# Tuning an antibody Fv against a polyketide cyclase family protein

The target is a protein, or possibly a single domain, of the polyketide cyclase / dehydrase and lipid transport family. The site consists of a helix, the loop after it and the beginning of a strand, and it mixes charged side chains with hydrophobic ones.

Target sequence: MHQPEDELLAEALGRINYGGKIASRFLKNDISEFDSELQLGFGPALERVRTVLVELAPGARPELEAAGTDRVTLRVLTGGGALNLNPVVVTVEVTRSGEQTTAVHVRAIAKEGLIKQRAGQKTAERVAALLNGAGPSR

Starting Fv: VH: QVQLQESGPGLVKPSQTLSLTCSFSGFSLSTSAVGVGWIRQPSGKGLEWLAHISWNDFKYYNPSLKSRLTISKDTSKNQVSLKITSVTAADTAVYFCAHVNAAFYSFDYWGQGTLVTVSS VL: DIQMTQSTSSLSASVGDRVTITCRASQSINNEVNWYQQKPGKAVKLLIYYANLLKSGVPSRFSGSGSGTDYTLTISSLQQEDFATYFCQQGRYPPLTFGQGTKLEIK

Folding the sequences together gives this model.
């Protein structure tokens, strides 16, 4: 799997406390992934995905990791800060699968602490709910 | 159908506070990734973003005017207000409010604008 | 602050022409550019967002392209109602900034 996620998590943990970056090498990853197919063309699907990512991380901008005419990969860091929960890196690959269909792959990864918070799993469940329109009222 | 309408004083004397209200329908500020913003345009000139306020009460101000600007919302009334203190002739412009899509920081729907003239 | 530059302030064209309007950002903005149409006395209209996505209800003769710092709006076959002023705007970071505008006039 792609190593940038581990680097982003280490940096986020380092910003929270002294030694957090180094300590992250000894923590296990909490990884959750899922696939979904949206009944939307590529443009509208990209809009839906970006809206979900903005809701998850309102102060952060999803980064464009890879772009093509038929595929875009977006990544956002959520959580962290003085009062926030465990940092989670969310990566979403948006791929045209038909004229009115779009494949979406979601990967949420966090580090497990001494108390298992399942931040990766909870974040992936949140994304799934928001993509299906079962999330918070708009 | 999204609609926004600005209301303001029309004429304001220098050094006074300009107060503007945006009333809107067809969307709610309780909806995630939604905001309302203010943009102004002096006669014959370009567009200048002033401020916007988001569904989660984050406020964003143009730093060149930040000390003079206050934005607030009343979600239950579907209204957003902007105050600009210590106005001068340079504040003479058409003032627009607009729906903000926070996913793209785009202004998806605009009001018709209201002219504010600052004159002695 | 990210400065948006539209180097052409005015452009003359005829109905049926293909028209291209350009916009340059002072730094890379990752396709986070939006395009607007303004006519006197009318509400401003969003045409294109995220560099190349067409706003619902906007005619398909409008398209956007570009990457990095350089972006374009294209009208493939100009119509009478398309004579207006066009603005680009970056959505990458506040302060949100607009280009100076390009006025499209009848030749």
């Amino acid at each position: 799997m792609h190593q940038p996620e581990d680097e982003l998590l280490a940096e986020a943990l380092g910003r929270i406390n002294y030694g957090g970056k180094i300590a992250s090498r000894f923590l296990k990853n909490d990884i959750s992934e899922f696939d979904s197919e949206l009944q939307l063309g590529f443009g509208p699907a990209l809009e839906r995905v970006r809206t979900v990512l903005v809701e998850l991380a309102p102060g952060a901008r999803p980064e464009l990791e890879a772009a093509g005419t038929d595929r875009v990969t977006l990544r956002v860091l959520t959580g962290g800060g003085a009062l926030n929960l465990n940092p989670v890196v969310v990566t979403v690959e948006v791929t045209r699968s038909g004229e009115q269909t779009t494949a979406v792959h979601v990967r949420a990864i966090a580090k497990e602490g001494l108390i298992k918070q399942r931040a990766g799993q909870k974040t992936a469940e949140r994304v799934a709910a928001l993509l299906n329109g079962a999330g918070p009222s708009r | 159908q999204v609609q926004l309408q600005e209301s303001g004083p029309g004429l304001v004397k220098p050094s006074q506070t300009l107060s503007l209200t945006c009333s809107f329908s067809g969307f709610s500020l309780s909806t995630s990734a939604v905001g309302v913003g203010w943009i102004r345009q002096p006669s014959g000139k370009g567009l200048e973003w002033l401020a916007h306020i988001s569904w989660n009460d984050f406020k964003y101000y143009n730093p060149s005017l930040k000390s003079r600007l206050t934005i607030s919302k009343d979600t239950s009334k579907n209204q957003v207000s902007l105050k600009i203190t210590s106005v001068t002739a340079a504040d003479t412009a058409v003032y627009f409010c607009a729906h903000v899509n926070a996913a793209f920081y785009s202004f998806d729907y605009w009001g018709q604008g209201t002219l504010v003239t600052v004159s002695s | 602050d990210i400065q948006m530059t539209q180097s052409t302030s005015s452009l003359s064209a005829s109905v049926g022409d293909r028209v291209t309007i350009t916009c340059r950002a002072s730094q890379s903005i990752n396709n986070e550019v939006n395009w607007y149409q303004q006519k006197p006395g009318k509400a401003v209209k969003l045409l294109i967002y995220y560099a190349n996505l067409l706003k619902s209800g906007v005619p398909s003769r409008f398209s956007g392209s570009g990457s990095g710092t350089d972006y374009t709006l294209t009208i493939s076959s100009l119509q009478q109602e398309d004579f207006a002023t066009y603005f680009c705007q970056q959505g990458r970071y506040p302060p949100l900034t607009f280009g100076q505008g390009t006025k499209l006039e009848i030749k």

HC and LC mark the binder's heavy and light chains, and numbering runs sequentially along each chain rather than following an antibody scheme. Each variant is made from the best design so far, the incumbent, and compared with it. All structures and binding changes here are computed, and none is confirmed by measurement.

## HC CDR3 and the neighboring LC surface

The first variant combines HC A102Y with LC L53N. HC A102 hydrogen-bonds through its backbone to target R61, and LC L53 rests on target G43. The variant's predicted affinity comes out far behind the incumbent's. No reliable bound structure emerges. Either the added bulk or the lost hydrophobic surface could be responsible, and this pair cannot separate them.

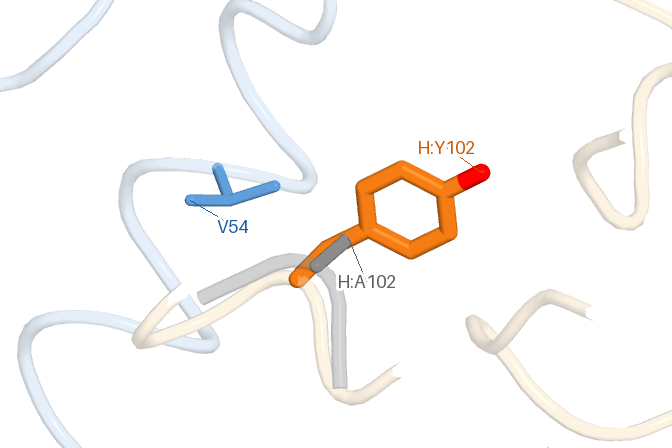
HC A102Y is laid onto the incumbent's pose near target V54, with the old side chain in gray, the new one in orange and target residues in blue. Here and below, any dashes link polar atoms that lie close in one sampled model; the discussion ignores those that don't recur across predictions.

HC A103V enlarges an alanine that lies against target R50 and bonds to it through the backbone. With this mutation, the modelled association seems to deteriorate sharply. The pose becomes uncertain, so the contacts cannot explain why valine does poorly in this particular background.

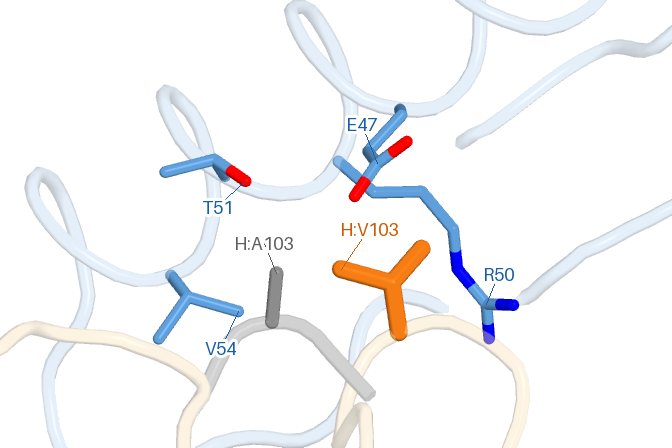
HC A103V is shown with target E47, R50, T51 and V54.

LC Y50G removes a ring that covers target L46 and R50. The Fv is now predicted to bind far less readily, and it has no dependable placement. Glycine probably leaves a hole in the packing, and it may also loosen the loop.

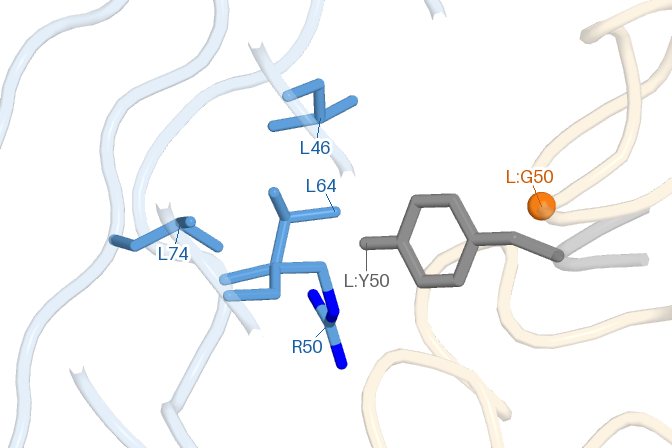
LC Y50G is shown with target L46, R50, L64 and L74.

HC A102L returns to the alanine whose backbone bonds to target R61, this time as a single mutation. The computed consequence for complex formation is a large loss. No trustworthy pose remains, and a reasonable inference is that the loop has little room for a larger side chain here.

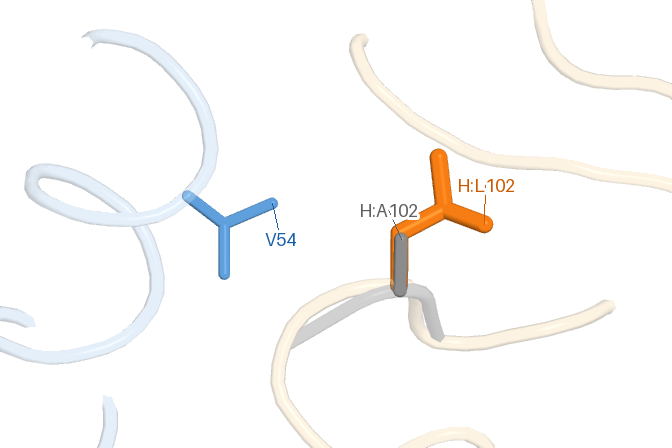
HC A102L is laid onto the incumbent's pose beside target V54.

LC E32W and LC Y49R come together. LC E32 forms salt bridges with target R50 and R61, while the framework residue LC Y49 touches and hydrogen-bonds to target E47. Predicted affinity falls far behind, and the binding geometry is unresolved. Tryptophan cannot balance the arginines' charge as glutamate does, which makes it a suspect, although the new arginine could also be at fault.

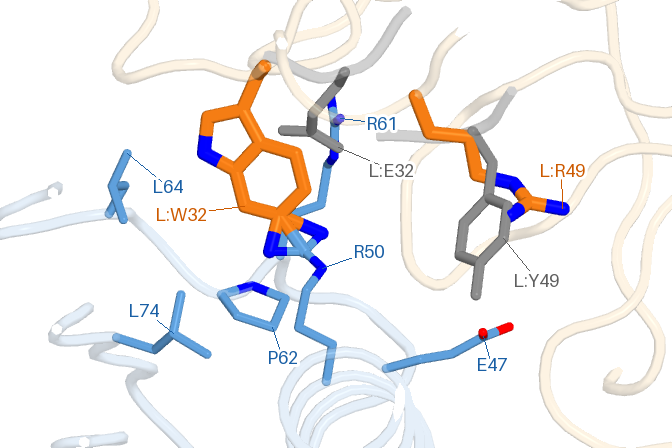
LC E32W and LC Y49R appear with target E47, R50, R61, P62, L64 and L74.

## HC CDR1 and CDR3

HC S30T and HC S32G alter the first heavy-chain loop. HC S30 has no lasting target contact, whereas HC S32 sits against target E55 and hydrogen-bonds to it. With both mutations, the modelled association seems to hold, and the incumbent stays. HC T30 remains out of steady contact, HC G32 bonds to target E55 through its backbone, and LC Y49 stops leaning on target E47. The backbone bond may be standing in for the one serine made.

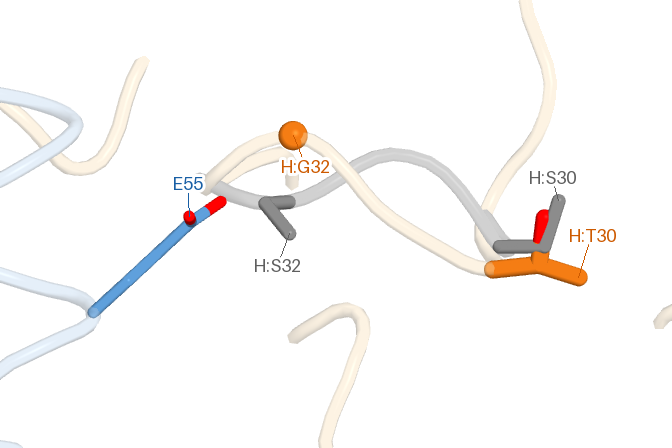
HC S32G and HC S30T are shown with target E55, with the old binder laid onto the new pose.

HC A102V puts a compact, branched side chain where the backbone meets target R61. This variant is expected to bind much less readily, and it settles into no clear pose. With valine and leucine each failing alone, the position appears to need something as small as alanine.

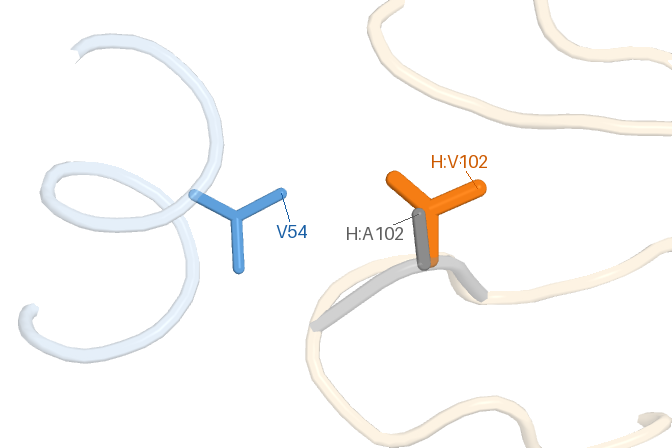
HC A102V is laid onto the incumbent's pose next to target V54.

HC Y105D replaces a ring resting on target R61 with a carboxylate. The predicted effect on complex formation is a large loss, with no credible structure to inspect. An acid near an arginine sounds attractive, but target R61 already pairs with LC E32. Another negative charge may repel that glutamate or shed its water without enough compensation.

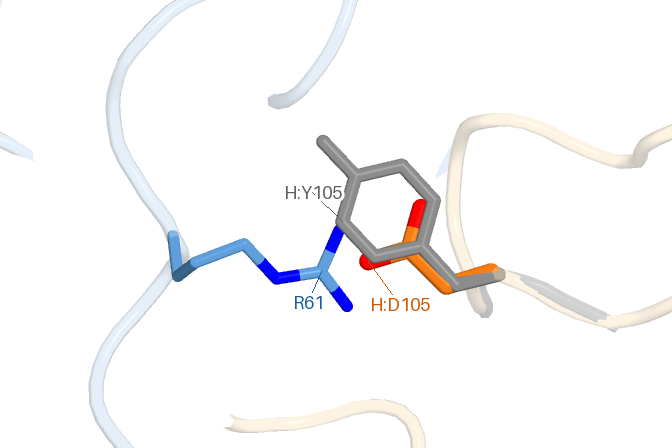
HC Y105D is laid onto the incumbent's pose with target R61.

## From the target's strand to its helix

LC V33L and LC R92K are both conservative swaps. LC V33 makes no sustained target contact, and LC R92 forms a salt bridge with target E63. The variant's predicted affinity comes out behind. LC L33 is likewise out of contact, LC K92 only grazes target R61, and LC Y49 loses its hold on target E47. The missing bridge to target E63 is a plausible cause, since lysine is shorter and has a less extensive bonding group than arginine. An indirect effect of the leucine is also possible.

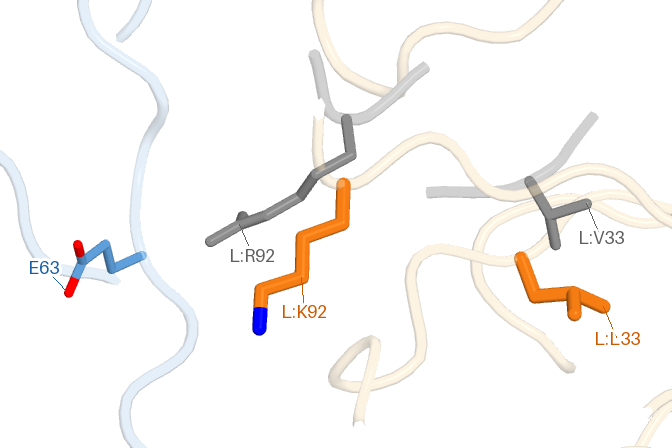
LC R92K and LC V33L are shown with target E63.

LC L53A trims the leucine lying on target G43. With alanine there, the modelled association seems to deteriorate badly, and the Fv cannot be placed with confidence. Glycine leaves the helix surface exposed, and covering it probably takes a sizeable hydrophobic side chain.

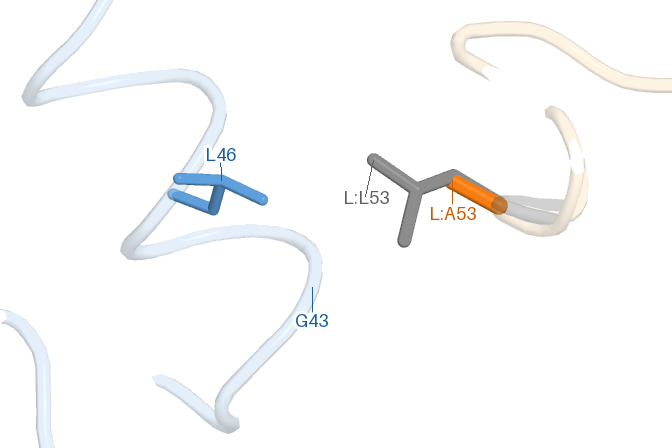
LC L53A is laid onto the incumbent's pose near target G43 and L46.

HC F58V and HC F104Y change two phenylalanines. The first touches target P58, and the second lies along target E47 and R50. The Fv is now predicted to bind less readily, and its pose is uncertain. Valine may give up useful surface, or the tyrosine hydroxyl may fit poorly against the helix, but neither mutation is tested alone.

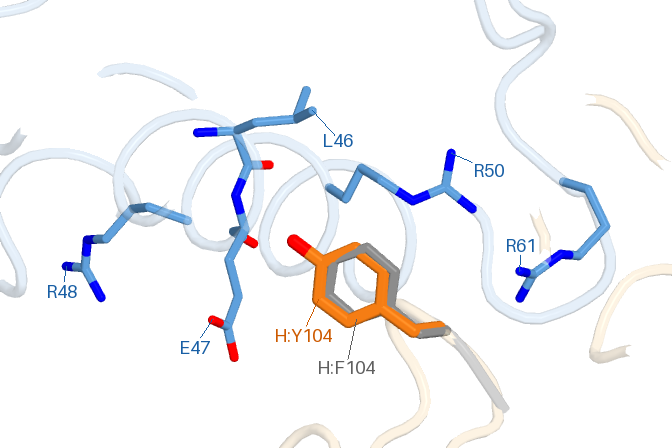
HC F104Y is laid onto the incumbent's pose among target L46, E47, R48, R50 and R61.

## Around target L46 and R50

LC Y50F removes just the hydroxyl from the ring on target L46 and R50. The computed consequence for complex formation is a gain, and this variant becomes the incumbent. LC F50 now meets target L46, L64 and V72. Elsewhere, HC A33 reaches target T51 and HC F104 reaches target L46, while LC Y49 lets go of target E47. The less polar ring probably sits better in the hydrophobic patch, allowing the rest of the Fv to adjust.

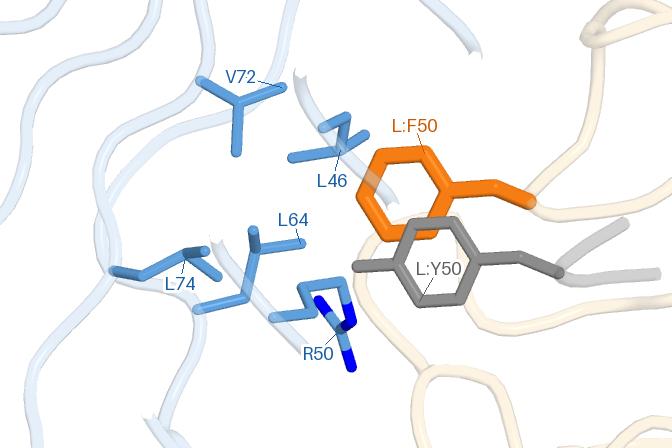
LC Y50F is shown with target L46, R50, L64, V72 and L74.

HC A103V is tried again, now alongside LC F50. In this incumbent the alanine touches target R50, and its backbone bonds to both target R50 and R61. Predicted affinity comes out about even, so alanine stays. Valine keeps those contacts and adds target V54. Meanwhile HC A102 loses its backbone bond to target R61, and LC R92 gains one. The same mutation was very costly in the starting design, which suggests that the adjusted interface accommodates it better.

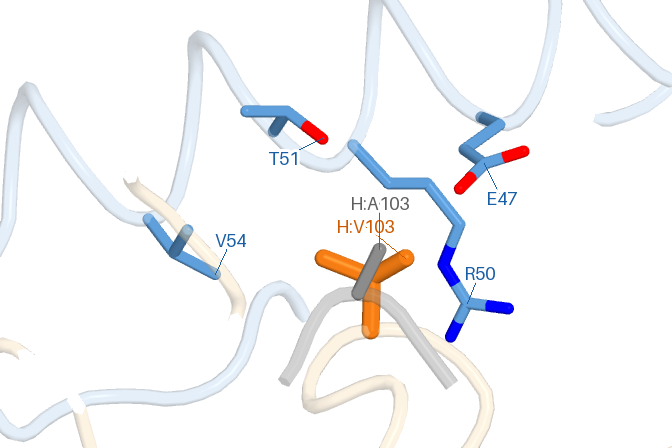
HC A103V is drawn beside target E47, R50, T51 and V54.

LC F50R replaces the ring contacting target L46, L64 and V72 with a long, charged side chain. With arginine, the modelled association seems to deteriorate severely, leaving no convincing pose. A positive charge among those hydrophobic residues, and close to target R50, is likely to be expensive.

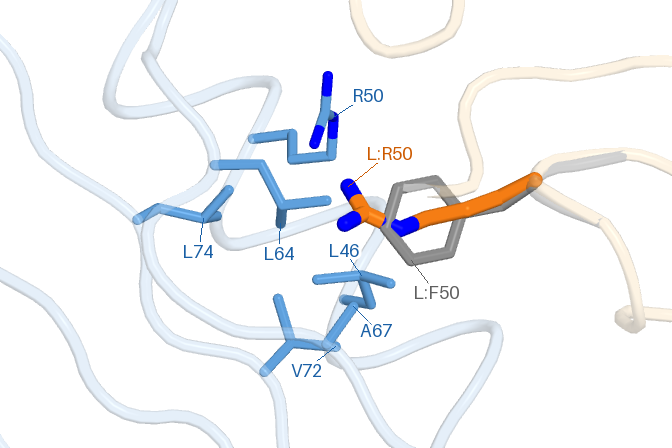
LC F50R is laid onto the incumbent's pose with target L46, R50, L64, A67, V72 and L74.

## The CDR2 loops and HC CDR3

HC F58K is paired with LC L53F. In the incumbent, HC F58 lies over target P58 and G59, and LC L53 touches target G43. The Fv is now expected to bind more readily, and both mutations are carried forward. HC K58 merely brushes target G59, while LC F53 spreads across target F42, G43 and L46.

LC N30 also gains a hydrogen bond to target E63, and LC N31 meets target L64. In exchange, LC F50 loses target V72 and LC G91 loses a backbone bond to target R61. The broader hydrophobic coverage by LC F53 is an appealing explanation that fits the alanine result, but the credit belongs to the pair.

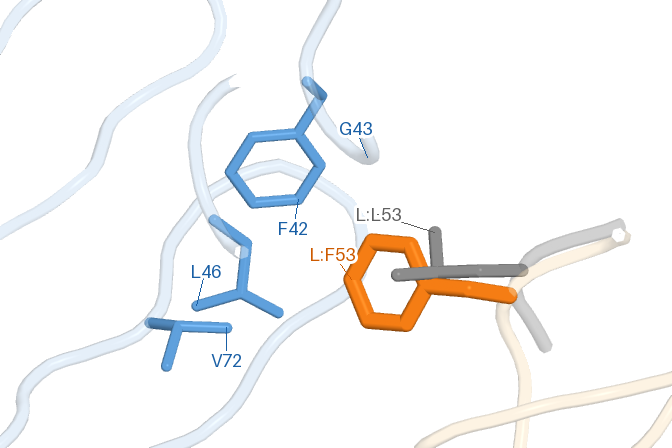
LC L53F is shown with target F42, G43, L46 and V72.

HC Y105N exchanges the ring on target R61 for a small, neutral amide. The predicted effect on complex formation is a gain, making this the new incumbent. HC N105 hardly contacts target R61, but LC N30 now touches target L64 and LC R92 bonds to the backbone of target P62. Removing the ring may let the light chain settle closer. Aspartate is similar in size and did very poorly, which points to charge as its problem, though it was tried in an earlier background.

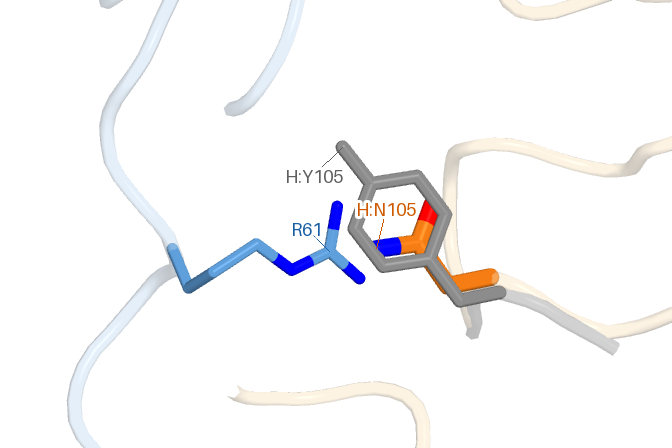
HC Y105N is shown beside target R61.

HC A103D and HC N105E add two acids to the loop. HC A103 lies against target R50 and makes backbone bonds to target R50 and R61, while HC N105 just skims target R61. Predicted affinity comes out far behind the incumbent's, with no well-defined complex. Both arginines already pair with LC E32, and target E47 is nearby, so the acids may bring more repulsion and desolvation cost than attraction. Their separate effects are unknown.

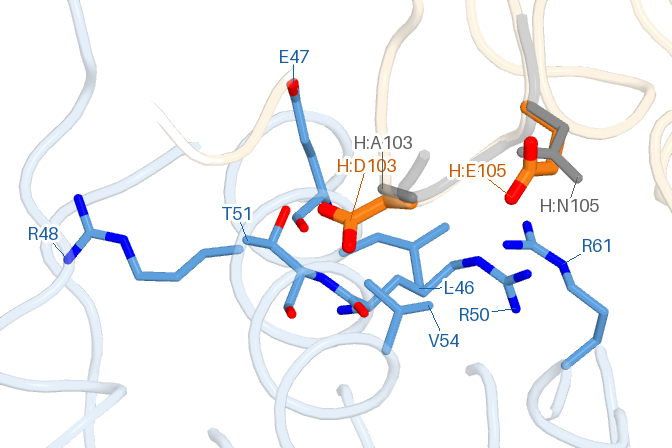
HC A103D and HC N105E are laid onto the incumbent's pose with target L46, E47, R48, R50, T51, V54 and R61.

## The whole interface

The best design carries LC Y50F, LC L53F, HC F58K and HC Y105N. It is predicted to bind far better than the starting Fv, and its interface is modelled with confidence.

Final Fv: VH: QVQLQESGPGLVKPSQTLSLTCSFSGFSLSTSAVGVGWIRQPSGKGLEWLAHISWNDKKYYNPSLKSRLTISKDTSKNQVSLKITSVTAADTAVYFCAHVNAAFNSFDYWGQGTLVTVSS VL: DIQMTQSTSSLSASVGDRVTITCRASQSINNEVNWYQQKPGKAVKLLIYFANFLKSGVPSRFSGSGSGTDYTLTISSLQQEDFATYFCQQGRYPPLTFGQGTKLEIK

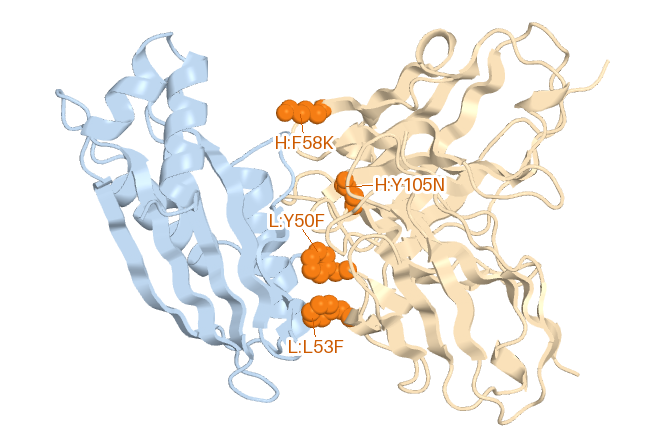
The final complex has the target in pale blue and the binder in pale orange, with side chains that differ from the start as orange spheres.

The predictions favor nonpolar rings over the target's hydrophobic patch. LC F50 covers target L46, R50 and L64, LC F53 covers target F42, G43 and L46, and HC F104 lies along the same helix. Glycine or arginine at LC 50 and alanine at LC 53 are strongly disfavored.

Around target R50 and R61, the favored arrangement is a glutamate at LC 32 plus backbone hydrogen bonds from HC A102 and A103. HC 102 does best as alanine, HC 103 accepts valine only in a suitable background, and HC 105 does best as a small, neutral asparagine.

Polar contacts complete the modelled interface: HC N101 with target E47, HC S32 with target E55, and LC N30 and R92 with target E63. HC 32 appears tolerant of glycine, and HC 58 need not be aromatic. Above all, the predictions argue against enlarging HC 102, stripping hydrophobic surface from LC CDR2, or adding acids to HC CDR3 simply because target arginines are close.